# Designing a minibinder against a Sphingopyxis barrel domain protein

The target is a conserved barrel domain protein from Sphingopyxis sp. EG6.

Target sequence: MASGEVRADVQSDGPSIEEIGDVFGLPRRGPARIVHALAQTGGEVIPDTELCALIGCSMPTLKVYTSEARTALHDLGIKGGINRERGRGYYMRRNAIPSLIQLCATARRGRGTYR

Starting binder sequence: SVSIEDIFLSLLFALGRLRREFKNGDSDKNRKKFKRVRRIIILAYRDYQSGGIDAEEFLRRVRNAFAKALREAPRDLVQYILREFEKQLQQQ

Modelled complex:
């Protein structure tokens, strides 16, 4: 990596997993990847088994990761970021997705401050 | 113009980048240190936004959190982050 460099690529579809991890304080890739996946579906439910497969984790670990992600999103005011659909899986409310995108875009704009 | 929310979120982003560049930043010990610093920053921001503290006290709490919890972090990078944060706050 170049010294002091901000990773400066632009995603037209929204924030990267790494940006999500940085903004929301999710150092493990699993929780940040869950947030990314749920946001990408536009509010669709992703089944528990599909998330486990995507992350490469067990069901008990998925519960830990979703709890961690939910708290992190809530700390920055994103309510409805990680929701449980009983008997099915998890989803992000449609109205939370623009808030997530905006927070990450705001943090990205400030990235130039810390070159 | 740059809002106080922009300044706060940029600082959280910088903290996350610092963690990734910190040697052994993913260890249990260091993850806890970064989580603690992050929590202090979030609480200080809430106090600042509510009018409970001023910008000088906000800066002081952030500086203290870095100094206490991130002693092993690259000093030049930490000081750079804190200097830029101070500059942004002073333009408010």
């Amino acid at each position: 990596m170049a010294s002091g460099e901000v990773r400066a690529d632009v995603q037209s579809d929204g924030p990267s997993i790494e940006e999500i991890g940085d903004v929301f304080g999710l150092p493990r890739r699993g929780p940040a990847r869950i947030v990314h996946a749920l946001a990408q579906t536009g509010g669709e439910v992703i089944p528990d088994t599909e998330l486990c497969a995507l992350i490469g984790c067990s069901m008990p670990t998925l519960k830990v990761y979703t709890s961690e992600a939910r708290t992190a999103l809530h700390d920055l005011g994103i309510k409805g970021g990680i929701n449980r659909e009983r008997g099915r899986g998890y989803y992000m409310r449609r109205n939370a997705i623009p808030s997530l995108i905006q927070l990450c875009a705001t943090a990205r704009r400030g990235r130039g401050t810390y070159r | 113009s740059v809002s106080i929310e922009d300044i706060f979120l940029s600082l959280l982003f910088a903290l996350g980048r610092l963690r990734r560049e910190f040697k052994n930043g993913d260890s249990d010990k260091n993850r806890k240190k970064f989580k603690r610093v992050r929590r202090i920053i979030i609480l200080a921001y809430r106090d600042y936004q509510s009018g409970g503290i001023d910008a000088e006290e906000f800066l002081r709490r952030v500086r203290n959190a870095f100094a206490k919890a991130l002693r092993e972090a690259p000093r030049d990078l930490v000081q750079y982050i804190l200097r830029e944060f101070e500059k942004q706050l002073q333009q408010q």

Every structure and binding effect described here is a computer prediction, not a measurement.

## Around the target's R109, R111 and Y114

What does I81->V do in the binder's fourth helix? Prediction: the effect is negative. Valine, one carbon shorter, still meets the target's Y114. The binder's L77 and Y80 gain contacts, but its E84 loses Y114, so the smaller residue may let the helix settle less favorably. The starting design remains the parent sequence, the best so far and the basis of the next variant.

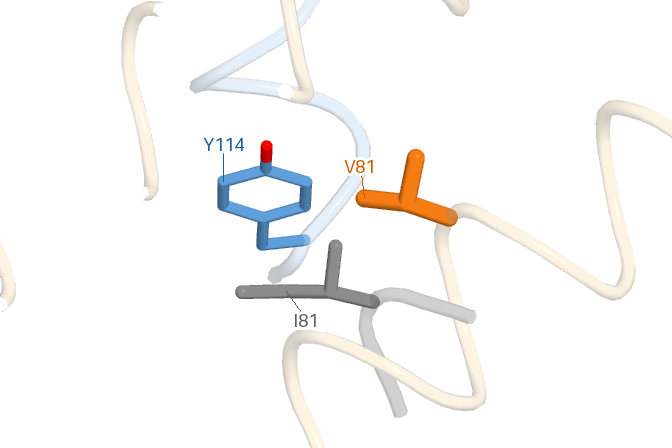
I81->V beside the target's Y114, with the old binder laid onto the new pose, the old side chain gray, the new one orange and target residues blue. Throughout, dashed lines are the polar contacts of just the one model drawn; a bond that most other predictions lack is treated as absent in the text.

How does F13->G fare in the first helix? Prediction: affinity rises. Phenylalanine lies against the target's D22 and R111, whereas glycine only grazes D22, and the binder's R17 now reaches R111. A bulky ring may be a poor fit between these charged residues. This variant becomes the parent sequence.

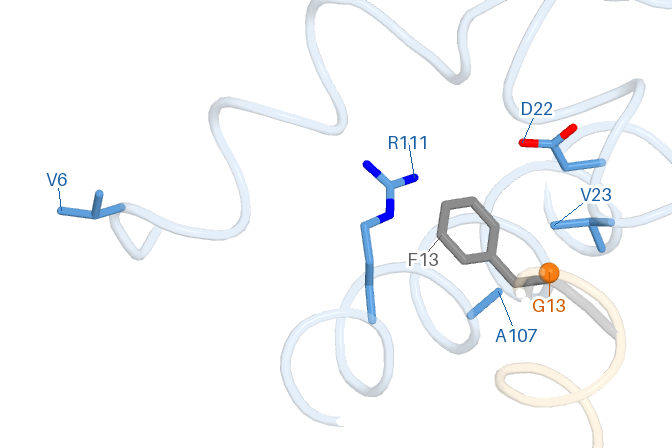
F13->G with the target's D22, V23, A107 and R111.

And R17->K, one turn further along? Prediction: affinity is essentially unchanged. Arginine rests against the target's R111 despite their shared positive charge. Lysine gives up that contact and sits near both R111 and R115 of the target, so the charge mismatch persists. R17 stays.

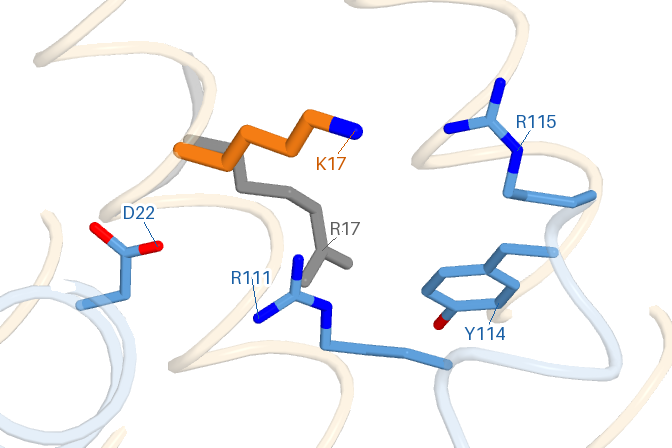
R17->K with the target's D22, R111, Y114 and R115.

What follows from D6->E, near the start of the same helix? Prediction: the effect on binding is positive. Both acids touch the target's T106 and form a salt bridge with its R109, so the contacts alone do not explain the gain. Glutamate's extra reach or greater helix preference may help. E6 joins G13 in the parent sequence.

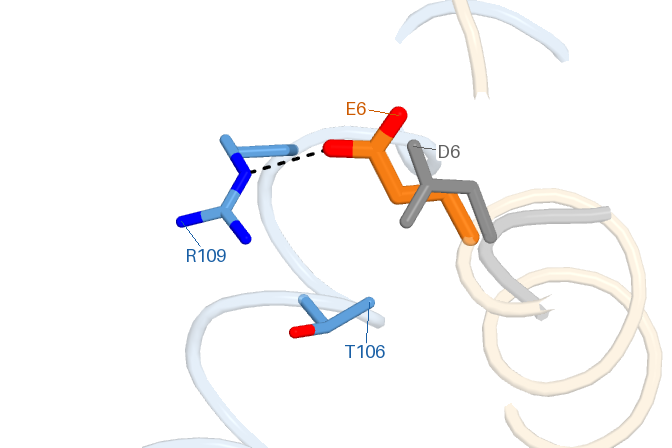
D6->E with the target's T106 and R109.

## The target's V23–G25 backbone and C-terminal end

How does the second helix respond to R38->E? Prediction: affinity falls sharply, and the complex can no longer be modelled reliably. Arginine hydrogen-bonds to the backbone of the target's V23 and F24 and lies along F24 and G25. Glutamate cannot donate such bonds and would bring negative charge toward backbone oxygens, a likely cause of the loss. The substitution is dropped.

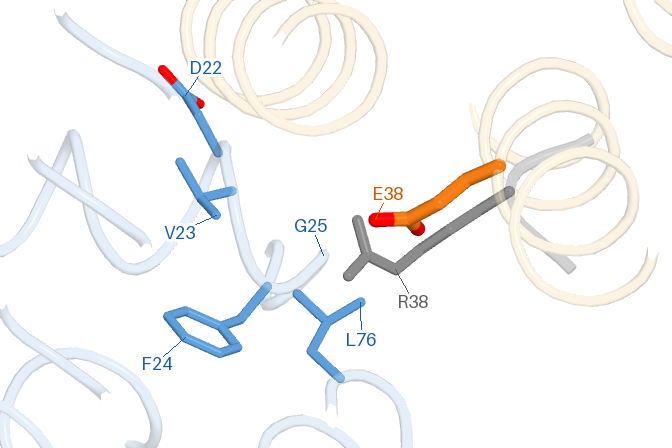
R38->E, laid onto the earlier design's pose, with the target's D22, V23, F24 and G25.

What about Q88->H, late in the fourth helix? Prediction: the effect is negative. Glutamine touches the target's T113, while histidine finds no lasting partner, and the binder's S10 and E84 both lose the target's Y114. The flexible amide may suit this edge better than a ring, and Q88 is retained.

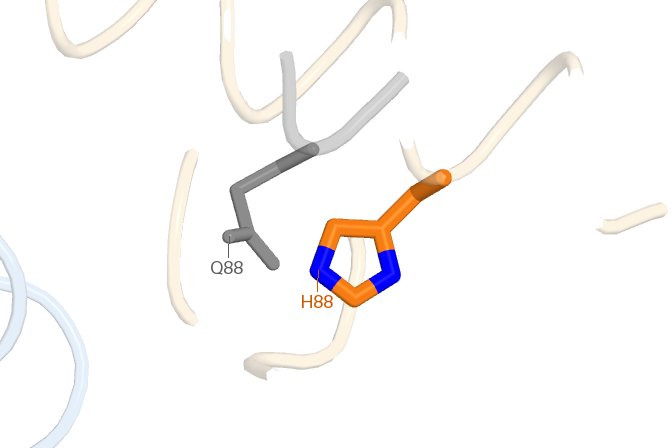
Q88->H, with the old binder laid onto the new pose and no target residue near enough to draw.

Where does S10->L in the first helix lead? Prediction: to a large fall in affinity. Serine sits against the target's G110 and Y114; leucine keeps G110 but trades Y114 for R111. A salt bridge gained between the binder's R46 and the target's D75 does not compensate. A target glycine lets helices approach closely, and leucine probably takes too much room there. Serine stays.

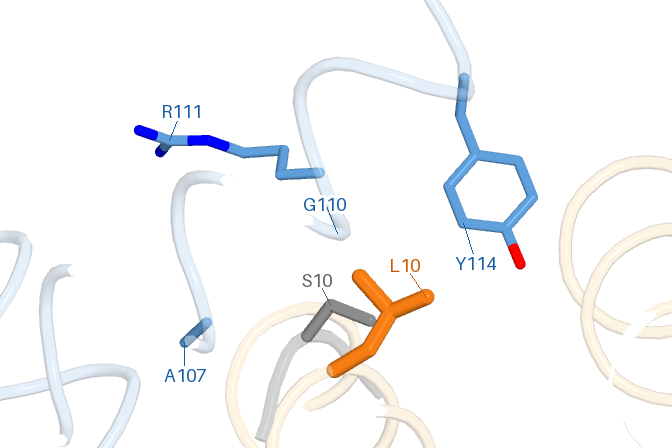
S10->L with the target's A107, G110, R111 and Y114.

What happens with Y80->F in the fourth helix? Prediction: affinity holds about level. Removing the hydroxyl costs a hydrogen bond to the backbone of the target's T113, and contact with its R115 also goes, but the ring still meets Y114. The hydrogen bond therefore seems to add little. The parent sequence keeps Y80.

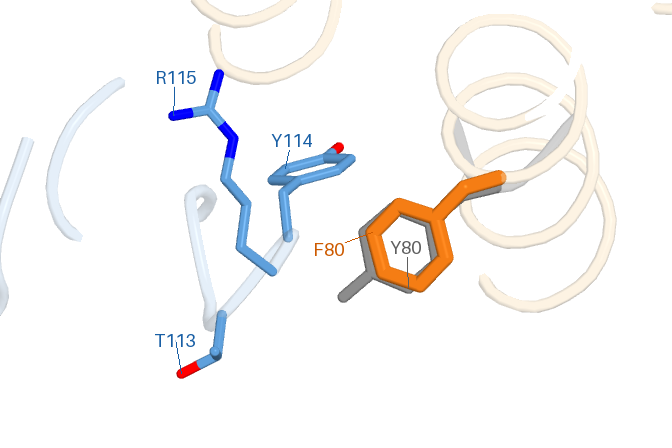
Y80->F with the target's T113, Y114 and R115.

How does G16->H play out in the first helix? Prediction: affinity falls. Glycine only brushes the target's D22. Histidine presses against D22 and G25, but the binder's R17 loses the target's R111. The added bulk may displace the helix, which shows that new contacts need not be gains. G16 remains.

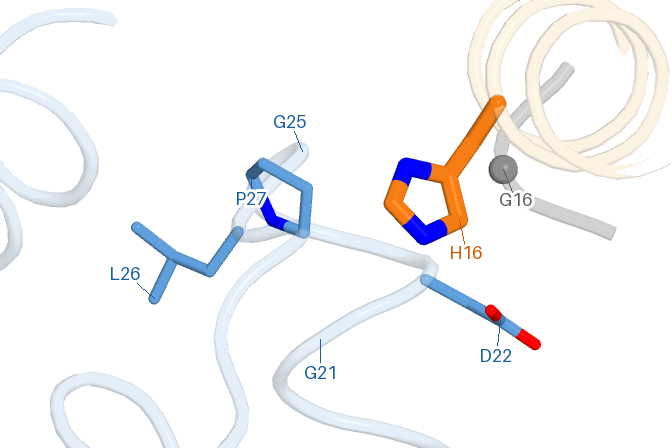
G16->H with the target's D22, G25 and P27.

Back in the second helix, what does R38->H bring? Prediction: a positive effect on binding. Arginine's hydrogen bonds to the target backbone at V23 and F24 give way to histidine's at V23 and G25, and the ring nestles against all three residues. The binder's E6, L12 and R31 also gain close contact with the target's R109, V23 and R28, respectively. A compact hydrogen-bond donor plausibly lets the surfaces fit more snugly. H38 enters the parent sequence.

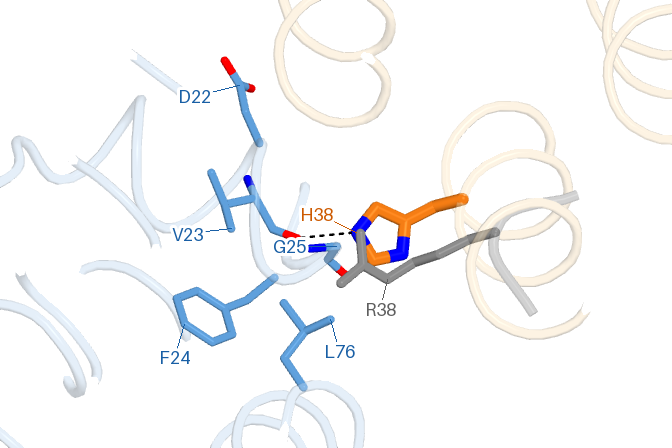
R38->H with the target's V23, F24, G25 and L76.

What is the result of A14->Y in the first helix? Prediction: affinity drops steeply. Alanine touches the target's Y114, yet the much larger tyrosine holds no consistent contact. The binder's F34 also leaves the target's G25 and P27, and its E6 fits less closely against R109. The ring probably lacks room and shifts the binder, so alanine is kept.

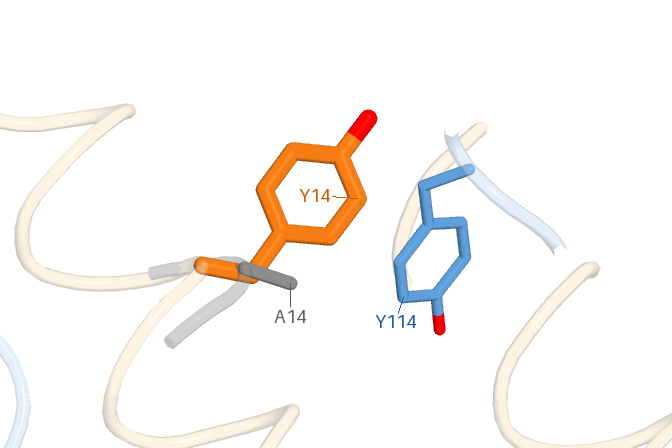
A14->Y beside the target's Y114.

What if H38->F exchanges one ring for another in the second helix? Prediction: the effect is strongly negative, with no dependable binding arrangement. Phenylalanine cannot make histidine's hydrogen bonds to the target's V23 and G25. Arginine and histidine can both donate, whereas glutamate and phenylalanine cannot, which suggests that this site needs a donor. H38 stays.

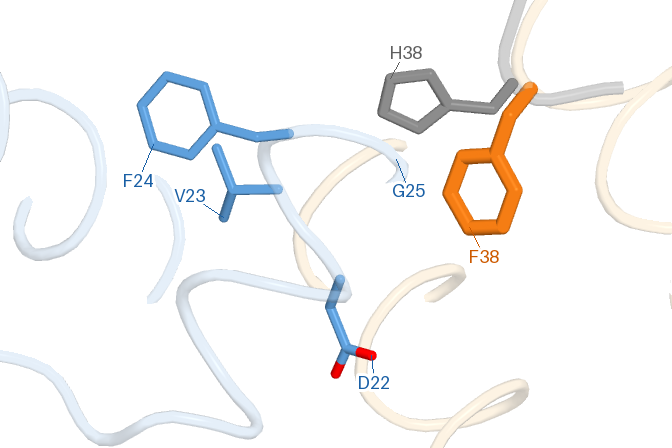
H38->F, laid onto the earlier design's pose, with the target's V23, F24 and G25.

## Along the binder's first and fourth helices

How does L12->Y fare, midway along the first helix? Prediction: affinity falls a long way, and the binder's placement becomes uncertain. Leucine lies against the target's nonpolar V23 and L76. Tyrosine is probably too large or too polar for that patch, and it is not adopted.

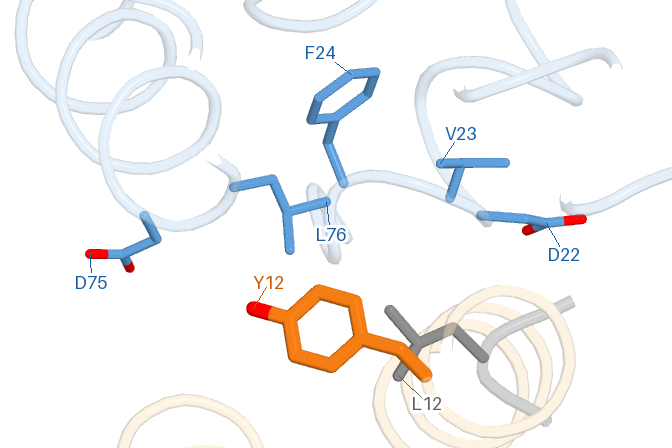
L12->Y with the target's V23, F24, D75 and L76.

What does F85->V do in the fourth helix? Prediction: affinity declines. Phenylalanine only skims the target's Y114, and valine has no stable target contact. However, the binder's E6, L12 and R31 lose their close fit against the target's R109, V23 and R28. F85 may matter mainly by supporting the binder's own fold, and it remains.

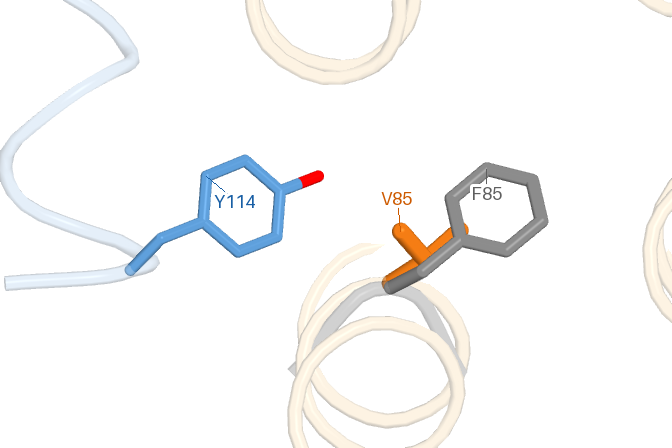
F85->V near the target's Y114.

And L11->S in the first helix? Prediction: the effect is negative. Leucine scarcely reaches the target's Y114, while serine hydrogen-bonds to it. The binder's S10, E84 and F85 gain contacts, but its F34 loses the target's G25 and P27, and its E6 loosens against R109. The new bond may not repay the loss of leucine's nonpolar bulk. The parent sequence is unchanged.

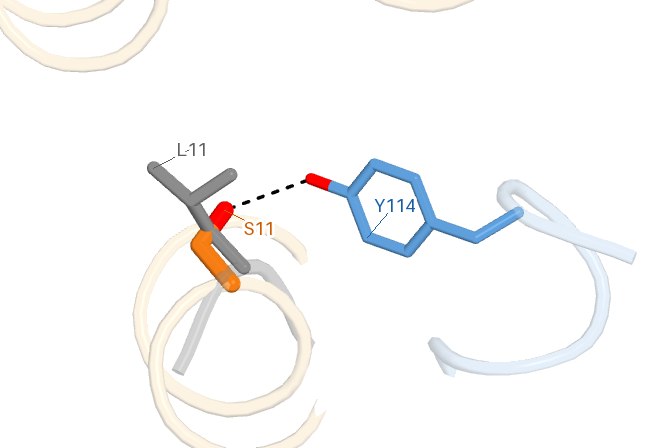
L11->S beside the target's Y114.

What comes of E6->N, earlier in that helix? Prediction: affinity falls. Asparagine still touches the target's T106 but loses both the salt bridge and the close contact with R109. Aspartate and glutamate each form that bridge, so negative charge appears useful here. E6 is retained.

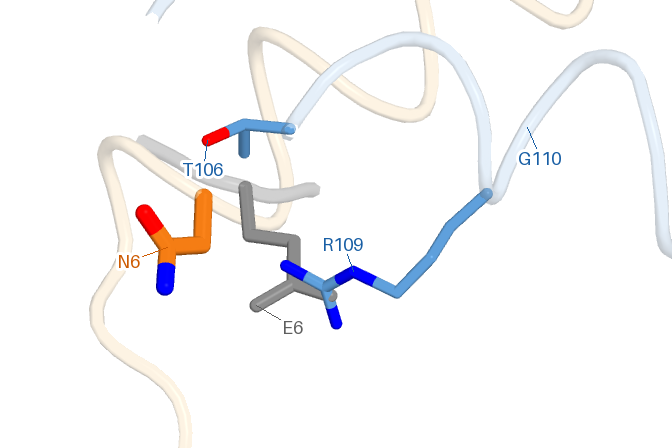
E6->N with the target's T106, R109 and G110.

One turn on, how does L9->T turn out? Prediction: the effect is large and negative. Leucine fits against the target's L103, T106 and A107, which threonine hardly reaches, and the binder's E6, L12 and F34 lose contacts too. A short, polar side chain likely leaves this largely nonpolar site underfilled. Leucine stays.

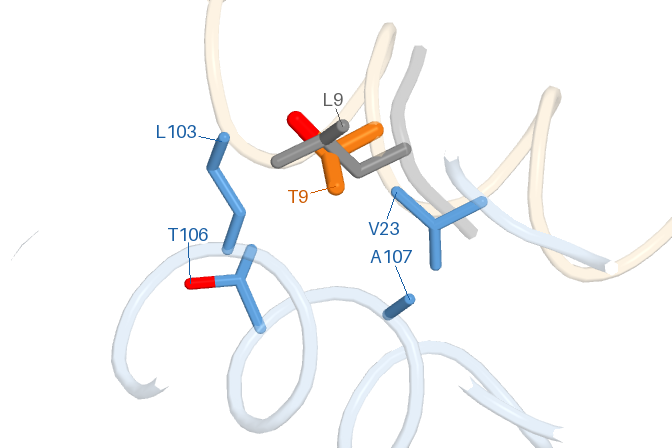
L9->T with the target's L103, T106 and A107.

What changes with I4->L, near the binder's N-terminus? Prediction: affinity stays about the same. Neither side chain keeps contact with the target, consistent with a tolerant position. The binder's L12 and F34 lose contacts without an evident cost, a caution against reading much into any one lost contact. I4 is kept.

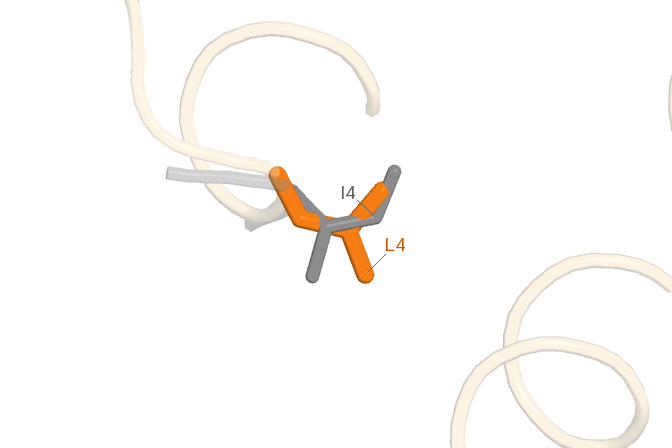
I4->L, with no target residue near enough to draw.

## The whole interface

The best design overall carries D6->E/F13->G/R38->H. Its predicted affinity is far above that of the starting design, and its interface is modelled with confidence.

Final binder sequence: SVSIEEIFLSLLGALGRLRREFKNGDSDKNRKKFKRVHRIIILAYRDYQSGGIDAEEFLRRVRNAFAKALREAPRDLVQYILREFEKQLQQQ

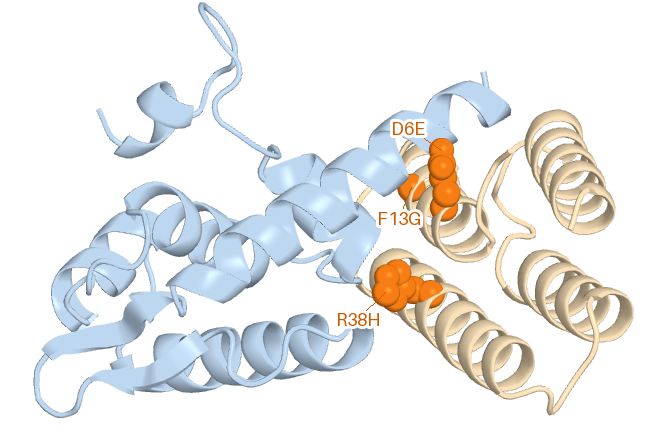
The final complex, with the target pale blue, the binder pale orange and side chains that differ from the start as orange spheres.

The predictions favor a binder with leucine at position 9, against the target's L103, T106 and A107, and at position 12, against its V23 and L76. They favor a hydrogen-bond donor at binder position 38 facing the target's V23–G25 backbone, with histidine the best tried, and an acid at position 6, preferably glutamate, beside the target's R109. The model also pairs the binder's R20, K35, R39 and R46 with acidic target residues, though no variant tests those positions.

Small side chains are favored at binder positions 10, 13, 14 and 16, where the first helix passes the target's D22, G110 and Y114. Around the target's T113 and Y114, the predictions prefer keeping the binder's L11, I81, F85 and Q88, and accept either tyrosine or phenylalanine at 80. They argue against adding bulk on the first helix's close-fitting face, shrinking the nonpolar residues at 9, 11, 81 and 85, or placing a side chain that cannot donate a hydrogen bond at 38.